# Reading a Designed Interface, One Substitution at a Time

The target is a GNAT family N-acetyltransferase, a member of a large enzyme family that moves acetyl groups from acetyl-CoA onto other molecules. The binder is a minibinder of 83 residues. Nobody has made or tested any of the binders described here: the structures and the effects on binding are all computed predictions.

Target sequence: MADWELRPAEDADVEQIAELRAVTMRPDLERLGRFDPDRVRQRLRNGFAAEHTWVIEVEGAFAGCVALRPDVDAHWLEHFYLDPRWHGRGIGSAVLGTLLERCDREHLVVRVNVLHGSRARWLYERHGFTAVTETPVDIFMLRAPR

Starting binder sequence: MSLYELLNLPNPEEGRAYLRRLARRHGFSRRQAEKIARAYERLWRAEQRRAERGDPDFGEEGLSDEEERRQRLVLRVLFAAAQ

Predicted starting complex, target first:
Amino acid sequence: MADWELRPAEDADVEQIAELRAVTMRPDLERLGRFDPDRVRQRLRNGFAAEHTWVIEVEGAFAGCVALRPDVDAHWLEHFYLDPRWHGRGIGSAVLGTLLERCDREHLVVRVNVLHGSRARWLYERHGFTAVTETPVDIFMLRAPR
Amino acid sequence: MSLYELLNLPNPEEGRAYLRRLARRHGFSRRQAEKIARAYERLWRAEQRRAERGDPDFGEEGLSDEEERRQRLVLRVLFAAAQ
């Protein structure tokens, strides 16, 4: 049984996370005609804040990340990536569920941006997110605390 | 009105007015509503420049950090209206 844990991210994690972003977002960005290998990495570097980010470790090794960035009246769930080796094992759903339980205890509204057509939309919907507005590329979703 | 519809209006005046009214209806101050309307207009103008150049719409992925912040200001109103 693969055990996962969250640890606070550090500045030294940024390049490993940028590479993971490129790997995990590539299929959806390519389908949309929007994949740029330098931009996808640079967007992570520009948006990275260790103080809002956790690293997901599986069996003691780097496996992914997730961030909750405070904004006025809400939090943005961002940079939620999991190494493909760990896909299909319920780890992403378990991590998300754990974070959202914390958000419920703190009465936090959570927002997310999902690429149009991404399977991640179904994952977020299962956890209580609903679509609010969209463009041809992005879907912006909202979850009220329970 | 969706974010896509707002960015595709023929001029920004209707979108500014819409967002001011929506913001005030949903608990934003007059000053906050003006800030949001200005952020929207800058996004609208950036979209027009992109379209004139014939550049692909990269969505949020293609925004500068400043443009992303402006989009998130506009989204605050759209999210508030959906709650």
């Amino acid at each position: 049984m693969a055990d996962w844990e969250l640890r606070p991210a550090e500045d030294a994690d940024v390049e490993q996370i940028a590479e993971l972003r490129a790997v995990t977002m590539r299929p959806d960005l390519e389908r949309l005609g929007r994949f740029d290998p330098d931009r996808v990495r640079q967007r992570l570097r520009n948006g990275f804040a260790a103080e809002h980010t956790w690293v997901i470790e599986v069996e003691g090794a780097f496996a992914g990340c997730v961030a909750l960035r405070p904004d006025v009246d809400a939090h943005w769930l961002e940079h939620f990536y999991l190494d493909p080796r760990w896909h299909g094992r319920g780890i992403g759903s378990a991590v998300l569920g754990t974070l959202l339980e914390r958000c419920d205890r703190e009465h936090l509204v959570v927002r997310v941006n999902v690429l149009h057509g991404s399977r991640a939309r179904w994952l977020y919907e299962r956890h209580g997110f609903t679509a609010v507005t969209e463009t041809p590329v992005d879907i912006f979703m909202l979850r009220a605390p329970r | 009105m969706s974010l896509y519809e707002l960015l595709n209006l023929p001029n920004p005046e209707e979108g500014r007015a819409y967002l001011r009214r929506l913001a005030r209806r949903h608990g934003f101050s007059r000053r906050q509503a003006e800030k949001i309307a200005r952020a929207y207009e800058r996004l609208w103008r950036a979209e027009q420049r992109r379209a004139e150049r014939g550049d692909p719409d990269f969505g949020e992925e293609g925004l500068s950090d400043e443009e992303e912040r402006r989009q998130r200001l506009v989204l605050r109103v759209l999210f508030a209206a959906a709650q």

## The site

The target offers two kinds of surface. One is a strand face with a greasy patch of Trp76, Phe140, Met141 and Leu142, bordered by charged residues such as Arg69, Glu78 and Asp73. The other is a helical region rich in arginine (Arg21, Arg39, Arg43), close to a loop running through Thr135, Pro136 and Val137.

The binder's helix 4 lies over the strands. Its Phe79 and Leu75 cover the greasy patch, while Arg72 and Arg76 form salt bridges with Glu78 and Asp73. The binder's loop, residues 57 to 63, faces the arginines: Glu61 pairs with Arg21, and several backbone hydrogen bonds reach Arg34, Arg43 and Asp138. In helix 1, Leu3 and Tyr4 rest against the Thr135 loop.

Each candidate below alters the working design, meaning the best one so far.

## E61D with R76Y

In the starting design, the binder's Glu61 forms a salt bridge with target Arg21 and lies against Arg39. On helix 4, Arg76 lies along Val72 and pairs with Asp73. This candidate shortens the acid and replaces the arginine with tyrosine.

Would you expect E61D with R76Y to loosen this binder's hold on the target?

Prediction: Yes, it loosens, and by a large margin. The working design stays as it was. The model finds no docked arrangement it trusts, so there are no new contacts to read. Tyrosine has no positive charge to offer Asp73, which may contribute, but the pair cannot show which substitution matters more.

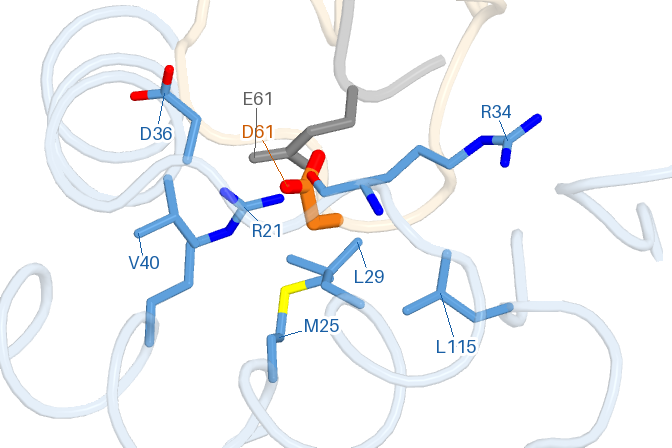
Close-up of E61D laid onto the earlier design's pose, with the old side chain gray, the new one orange and target residues including Arg21, Leu29 and Arg34 blue. Throughout, dashed lines are the polar contacts of just the one model drawn; the text goes by what most predictions agree on, which may be fewer bonds.

## G59A

Gly59 sits in the binder's loop and only brushes target Val137 and Asp138. Alanine adds a single methyl group.

In which direction does G59A push binding?

Prediction: Downward, and far. The glycine stays. Ala59 does rest against Val137, but neighboring Glu60 now has its negative charge close to Asp138, and Phe58 no longer lies on Arg34. The likely reason is that repulsion between the two acids outweighs one small greasy contact.

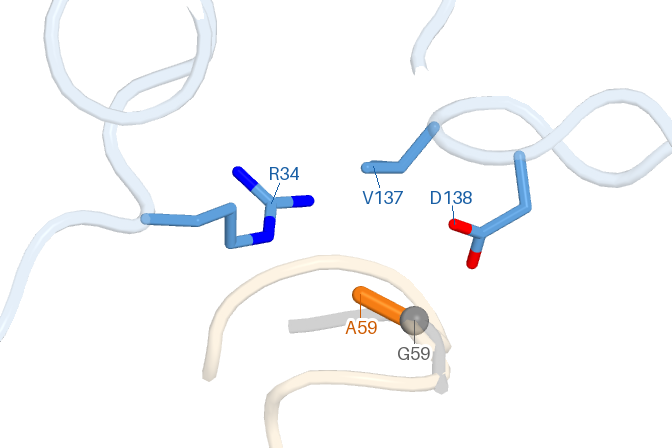
Close-up of G59A with target residues Arg34, Val137 and Asp138.

## S64T

Ser64 follows the binder's loop and has no steady contact with the target. Threonine keeps the hydroxyl and adds a methyl group.

Say whether S64T hurts or helps the binder's binding to the target.

Prediction: Helps, plainly. Thr64 joins the working design. It touches nothing steadily either, but Glu61 now forms a salt bridge with Arg43 and lies on Leu29, while Phe58 gives up Arg34 and Arg39. The benefit may come through Glu61's added charge pairing; residue 64's own contacts do not explain it.

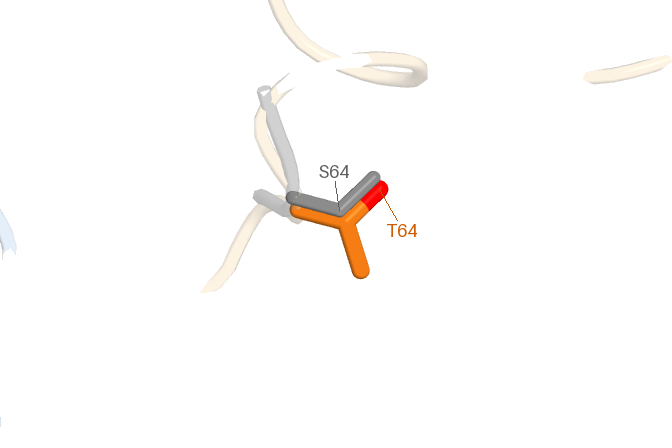
Close-up of S64T, where no target residue is close enough to be drawn.

## Y4D

Tyr4, in helix 1, lays its ring against target Thr135 and Pro136. Aspartate is smaller and negatively charged.

Would you expect Y4D to loosen this binder's hold on the target?

Prediction: Yes, it loosens, by a large margin, and the tyrosine is kept. The modelled complex is too uncertain to give new contacts. A plausible reason is that a small charged group cannot replace an aromatic ring against proline.

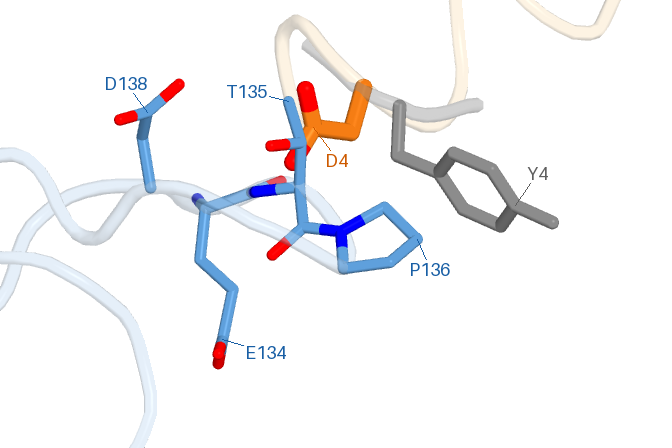
Close-up of Y4D laid onto the earlier design's pose, with target residues Glu134, Thr135, Pro136 and Asp138.

## F58I with G59A

In the working design, Phe58 makes a backbone hydrogen bond to target Thr135 and lies on Pro136. Gly59 beside it still only grazes Val137 and Asp138. Here isoleucine replaces the ring and alanine replaces the glycine.

In which direction does F58I with G59A push binding?

Prediction: Downward, again by a large step. Neither substitution is carried forward. Ile58 keeps only a faint touch on Arg34. Ala59 reaches Arg34 and Val137, but Glu60 again sits near Asp138, and Glu61 loses its salt bridge with Arg43. The weakened charge pairing probably hurts, though the blame cannot be divided between the two changes.

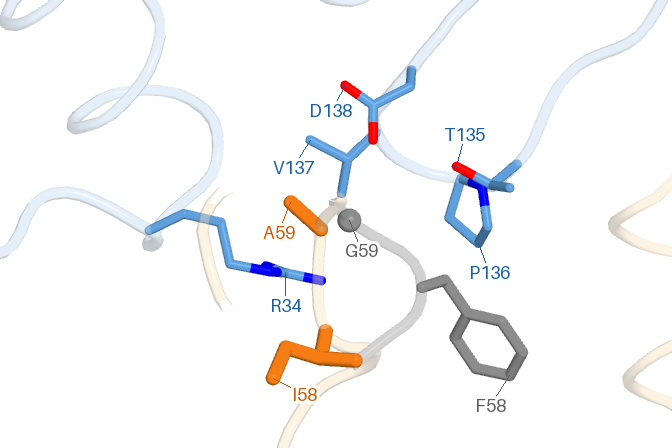
Close-up of F58I and G59A with target residues Arg34, Thr135, Pro136, Val137 and Asp138.

## E60S with R72Q

Glu60 makes backbone hydrogen bonds to target Arg43 and Asp138, and its side chain bonds to Asn113. Arg72 lies on Trp76 and pairs with Glu78, despite having Arg69 nearby. Serine and glutamine are both uncharged.

Say whether E60S with R72Q hurts or helps the binder's binding to the target.

Prediction: Hurts, clearly though not drastically. The working design keeps Glu60 and Arg72. Ser60 holds all of the old hydrogen bonds and adds a side-chain one to Asp138. Gln72 barely reaches Trp76 and has lost the salt bridge with Glu78. That missing charge pair is a reasonable suspect, but neither substitution was isolated here.

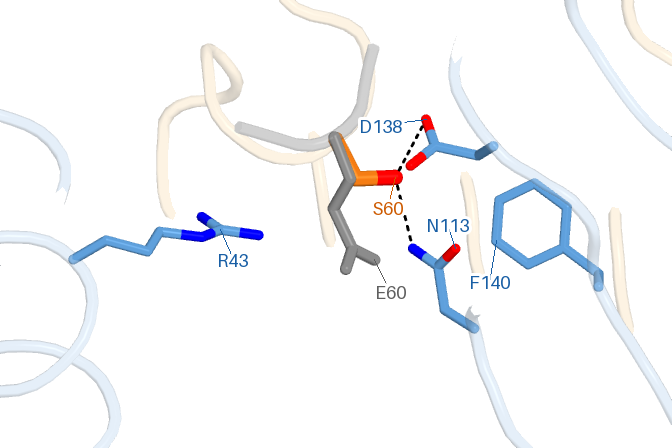
Close-up of E60S with target residues Arg43, Asn113, Asp138 and Phe140.

## G59A with E60T

Gly59 is still a near-bystander beside Val137 and Asp138, and Glu60 still bonds to Arg43, Asp138 and Asn113. This candidate puts alanine and threonine side by side.

Would you expect G59A with E60T to loosen this binder's hold on the target?

Prediction: No, it tightens it, plainly. Both substitutions enter the working design. Ala59 lies on Arg34 and Val137. Thr60 keeps the earlier hydrogen bonds and adds a side-chain one to Asp138. Threonine carries no charge to repel Asp138, which may be why alanine is now welcome, although E60T was not tried alone.

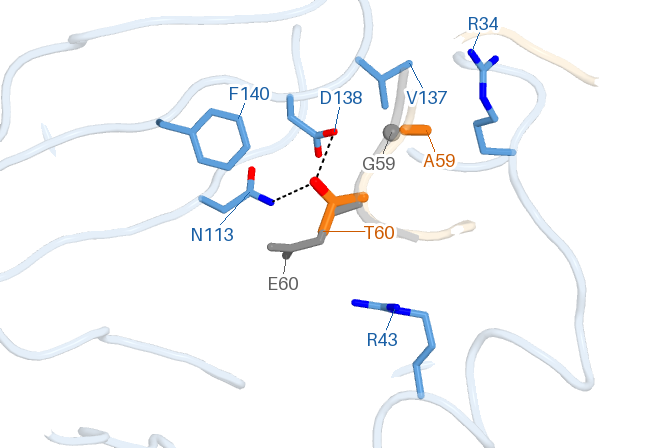
Close-up of G59A and E60T with target residues Arg34, Arg43, Asn113, Val137, Asp138 and Phe140.

## R76F

Arg76 still lies along Val72 and pairs with Asp73. Phenylalanine tests an uncharged ring here, with no other change.

In which direction does R76F push binding?

Prediction: Downward, by a large step, so the arginine remains. No reliable placement emerges to show what Phe76 would touch. The likely cost is the salt bridge, since phenylalanine cannot pair with Asp73.

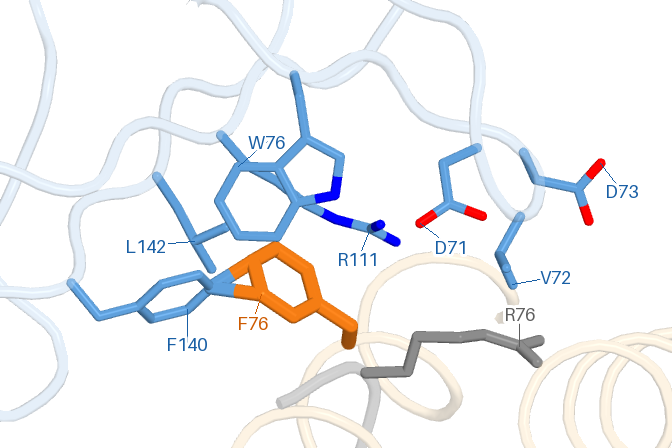
Close-up of R76F with target residues including Asp73, Trp76, Phe140 and Leu142.

## F58I with G62D

Phe58 now lies on target Thr135, and Gly62 barely meets Arg39. The candidate swaps the ring for isoleucine and places an acid among the target's arginines.

Say whether F58I with G62D hurts or helps the binder's binding to the target.

Prediction: Neither; the two designs come out about level, and the working design is unchanged. Ile58 stays on Thr135 and gains a backbone hydrogen bond there. Asp62 forms salt bridges with Arg34 and Arg39, while Tyr4 loses a backbone hydrogen bond with Glu134. That loss may offset the new charge pairs.

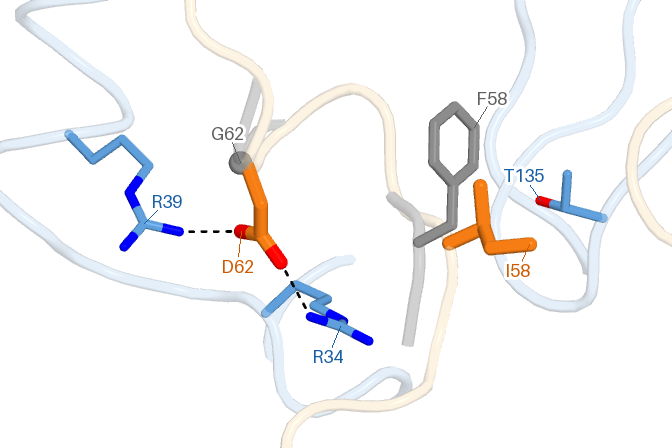
Close-up of F58I and G62D with target residues Arg34, Arg39 and Thr135.

## R76W with Q83I

Arg76 holds the same two contacts, Val72 and Asp73. Near the binder's end, Gln83 lies on target Leu142. Tryptophan and isoleucine make both positions greasier.

Would you expect R76W with Q83I to loosen this binder's hold on the target?

Prediction: Yes, it loosens, severely. Both original residues stay. The model cannot place this complex with confidence. Tryptophan, like the other uncharged rings, cannot pair with Asp73, which may account for part of the loss; the share due to Ile83 is unknown.

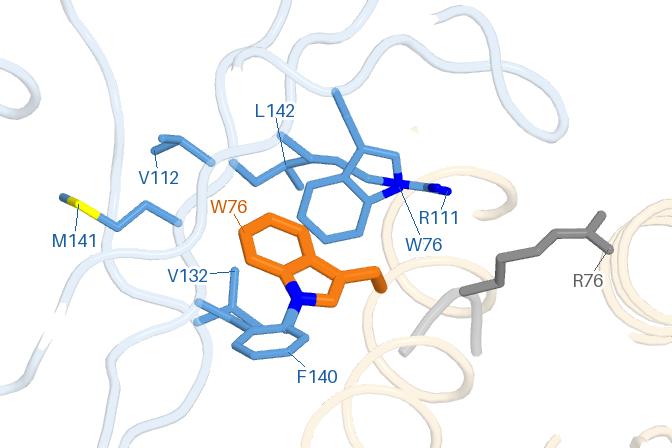
Close-up of R76W with target residues including Trp76, Arg111, Val132 and Phe140.

## Q71V

Gln71, on helix 4, lies against target Phe140. Valine is smaller and purely greasy.

In which direction does Q71V push binding?

Prediction: Downward, and a long way. Glutamine is retained. The predicted pose is not dependable enough to list contacts for Val71. A greasy residue near Phe140 might seem suitable, and the contacts do not explain why it fails.

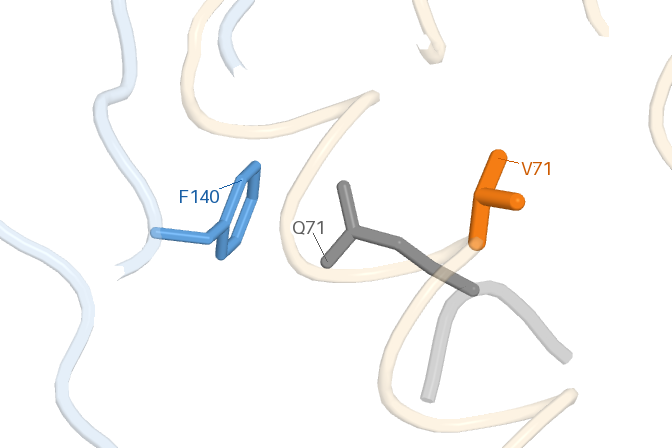
Close-up of Q71V laid onto the earlier design's pose, with target residue Phe140.

## D57A

Asp57 meets the target through its backbone, which hydrogen-bonds to Arg34. Alanine removes the acidic side chain.

Say whether D57A hurts or helps the binder's binding to the target.

Prediction: Neither; binding is about the same, and Asp57 stays in the working design. Ala57 makes the same backbone hydrogen bond to Arg34. The side chain is probably spare here because the contact never depended on it.

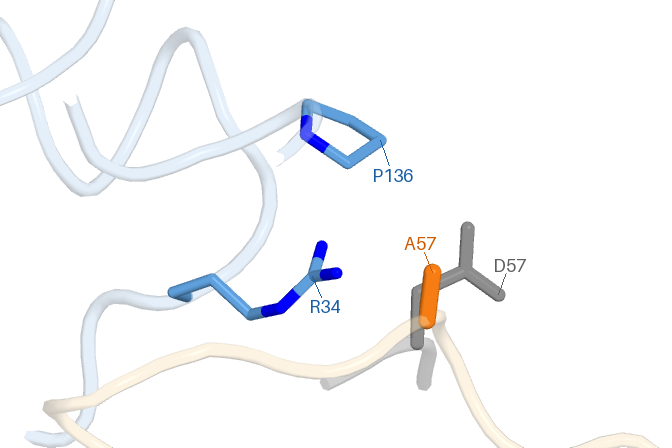
Close-up of D57A with target residues Arg34 and Pro136.

## L78V

Leu78, on helix 4, rests on target Thr133. Valine is a slightly smaller greasy residue.

Would you expect L78V to loosen this binder's hold on the target?

Prediction: No, the hold is about unchanged, and leucine is kept. Val78 still rests on Thr133, and Phe58 gains a backbone hydrogen bond to Thr135. The two side chains are probably alike enough to serve equally well.

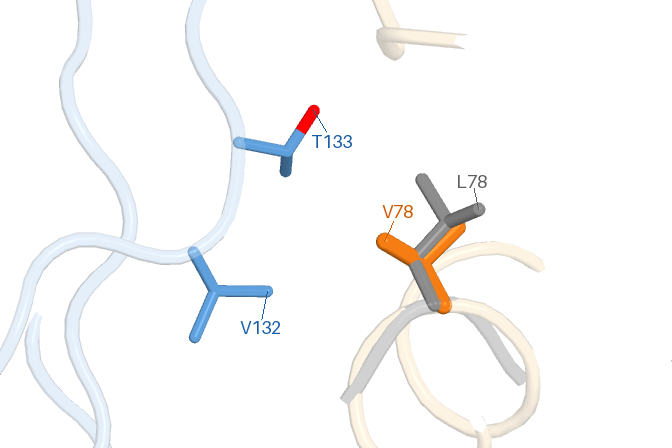
Close-up of L78V with target residues Val132 and Thr133.

## D57A with F58I

Asp57 offers its backbone to Arg34, and Phe58 lies on Thr135. Both side chains are trimmed together.

In which direction does D57A with F58I push binding?

Prediction: Nowhere much; it stays about level, and neither change is adopted. Ala57 keeps the backbone bond, while Ile58 only skims Arg34 and Thr135. The ring's contact seems to be worth little in this setting.

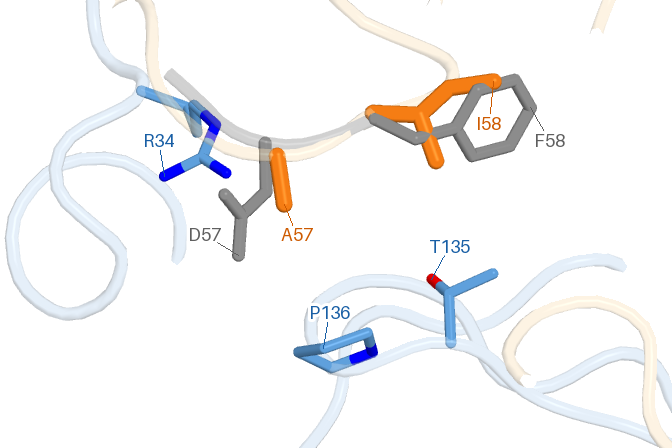
Close-up of D57A and F58I with target residues Arg34, Thr135 and Pro136.

## D57A with G62D

Asp57 again contributes its backbone bond to Arg34, and Gly62 barely meets Arg39. This candidate removes one acid from the loop and adds another five residues along.

Say whether D57A with G62D hurts or helps the binder's binding to the target.

Prediction: Hurts, badly. The working design keeps Asp57 and Gly62. No trustworthy pose is available to compare. Each substitution appears in another candidate that holds level, so the contacts leave this failure unexplained.

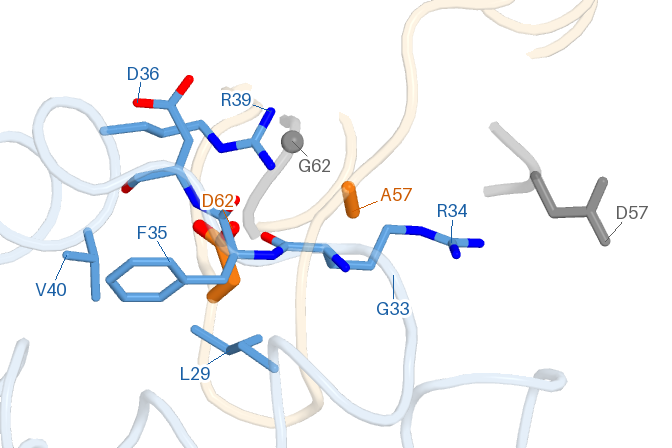
Close-up of D57A and G62D laid onto the earlier design's pose, with target residues including Arg34, Asp36 and Arg39.

## T60F

Thr60 makes backbone hydrogen bonds to Arg43 and Asp138, and its side chain bonds to Asn113 and Asp138. Phenylalanine is large and greasy.

Would you expect T60F to loosen this binder's hold on the target?

Prediction: Yes, it loosens, by a large margin, and threonine stays. Phe60 keeps the backbone bonds and lies on Arg43, but its side-chain hydrogen bonds are gone. Glu61 also loses its salt bridge with Arg43. A ring that cannot hydrogen-bond probably suits this polar pocket poorly.

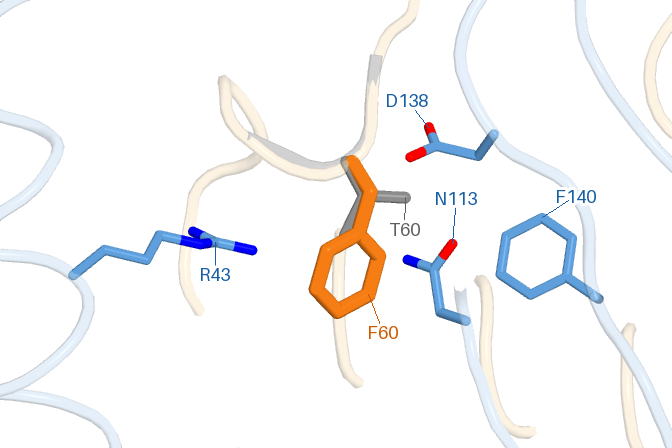
Close-up of T60F with target residues Arg43, Asn113, Asp138 and Phe140.

## The overall best design

The best design carries S64T, G59A and E60T, and is predicted to bind far better than the start.

Final binder sequence: MSLYELLNLPNPEEGRAYLRRLARRHGFSRRQAEKIARAYERLWRAEQRRAERGDPDFATEGLTDEEERRQRLVLRVLFAAAQ

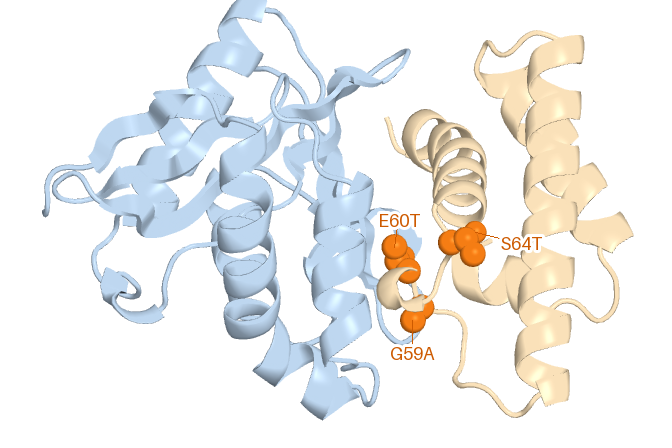
The whole final complex, with the target pale blue, the binder pale orange and the side chains that differ from the start shown as orange spheres.

## What this target wants from a binder

The predictions favor a greasy helix face over Trp76, Phe140, Met141 and Leu142, supplied here by Phe79 and Leu75, neither of which was varied. At position 78, leucine and valine serve equally well against Thr133.

Around that face, charge matters. Position 76 favors arginine, opposite Asp73: phenylalanine alone fails, and tyrosine and tryptophan fail in pairs. Arginine at 72 pairs with Glu78 and looks worth keeping, though its loss was tested only alongside another change. An acid at 61 suits Arg21 and Arg43; glutamate is the safer choice, since aspartate was tried only in a failing pair.

Position 60 favors a small polar side chain near Asn113 and Asp138. Threonine does well together with Ala59, while phenylalanine does badly. Alanine at 59 is favored only with Thr60; beside Glu60 it fails both times. Threonine at 64 helps without touching the target.

Position 4 favors tyrosine against Thr135 and Pro136, and aspartate should be avoided. Glutamine at 71 is best left alone, for reasons the contacts do not reveal. Position 57 works through its backbone and tolerates alanine, and 58 accepts isoleucine once Ala59 and Thr60 are in place. Aspartate at 62 calls for caution: it is neutral with Ile58 but fails with Ala57, so changes that look harmless apart still need checking together.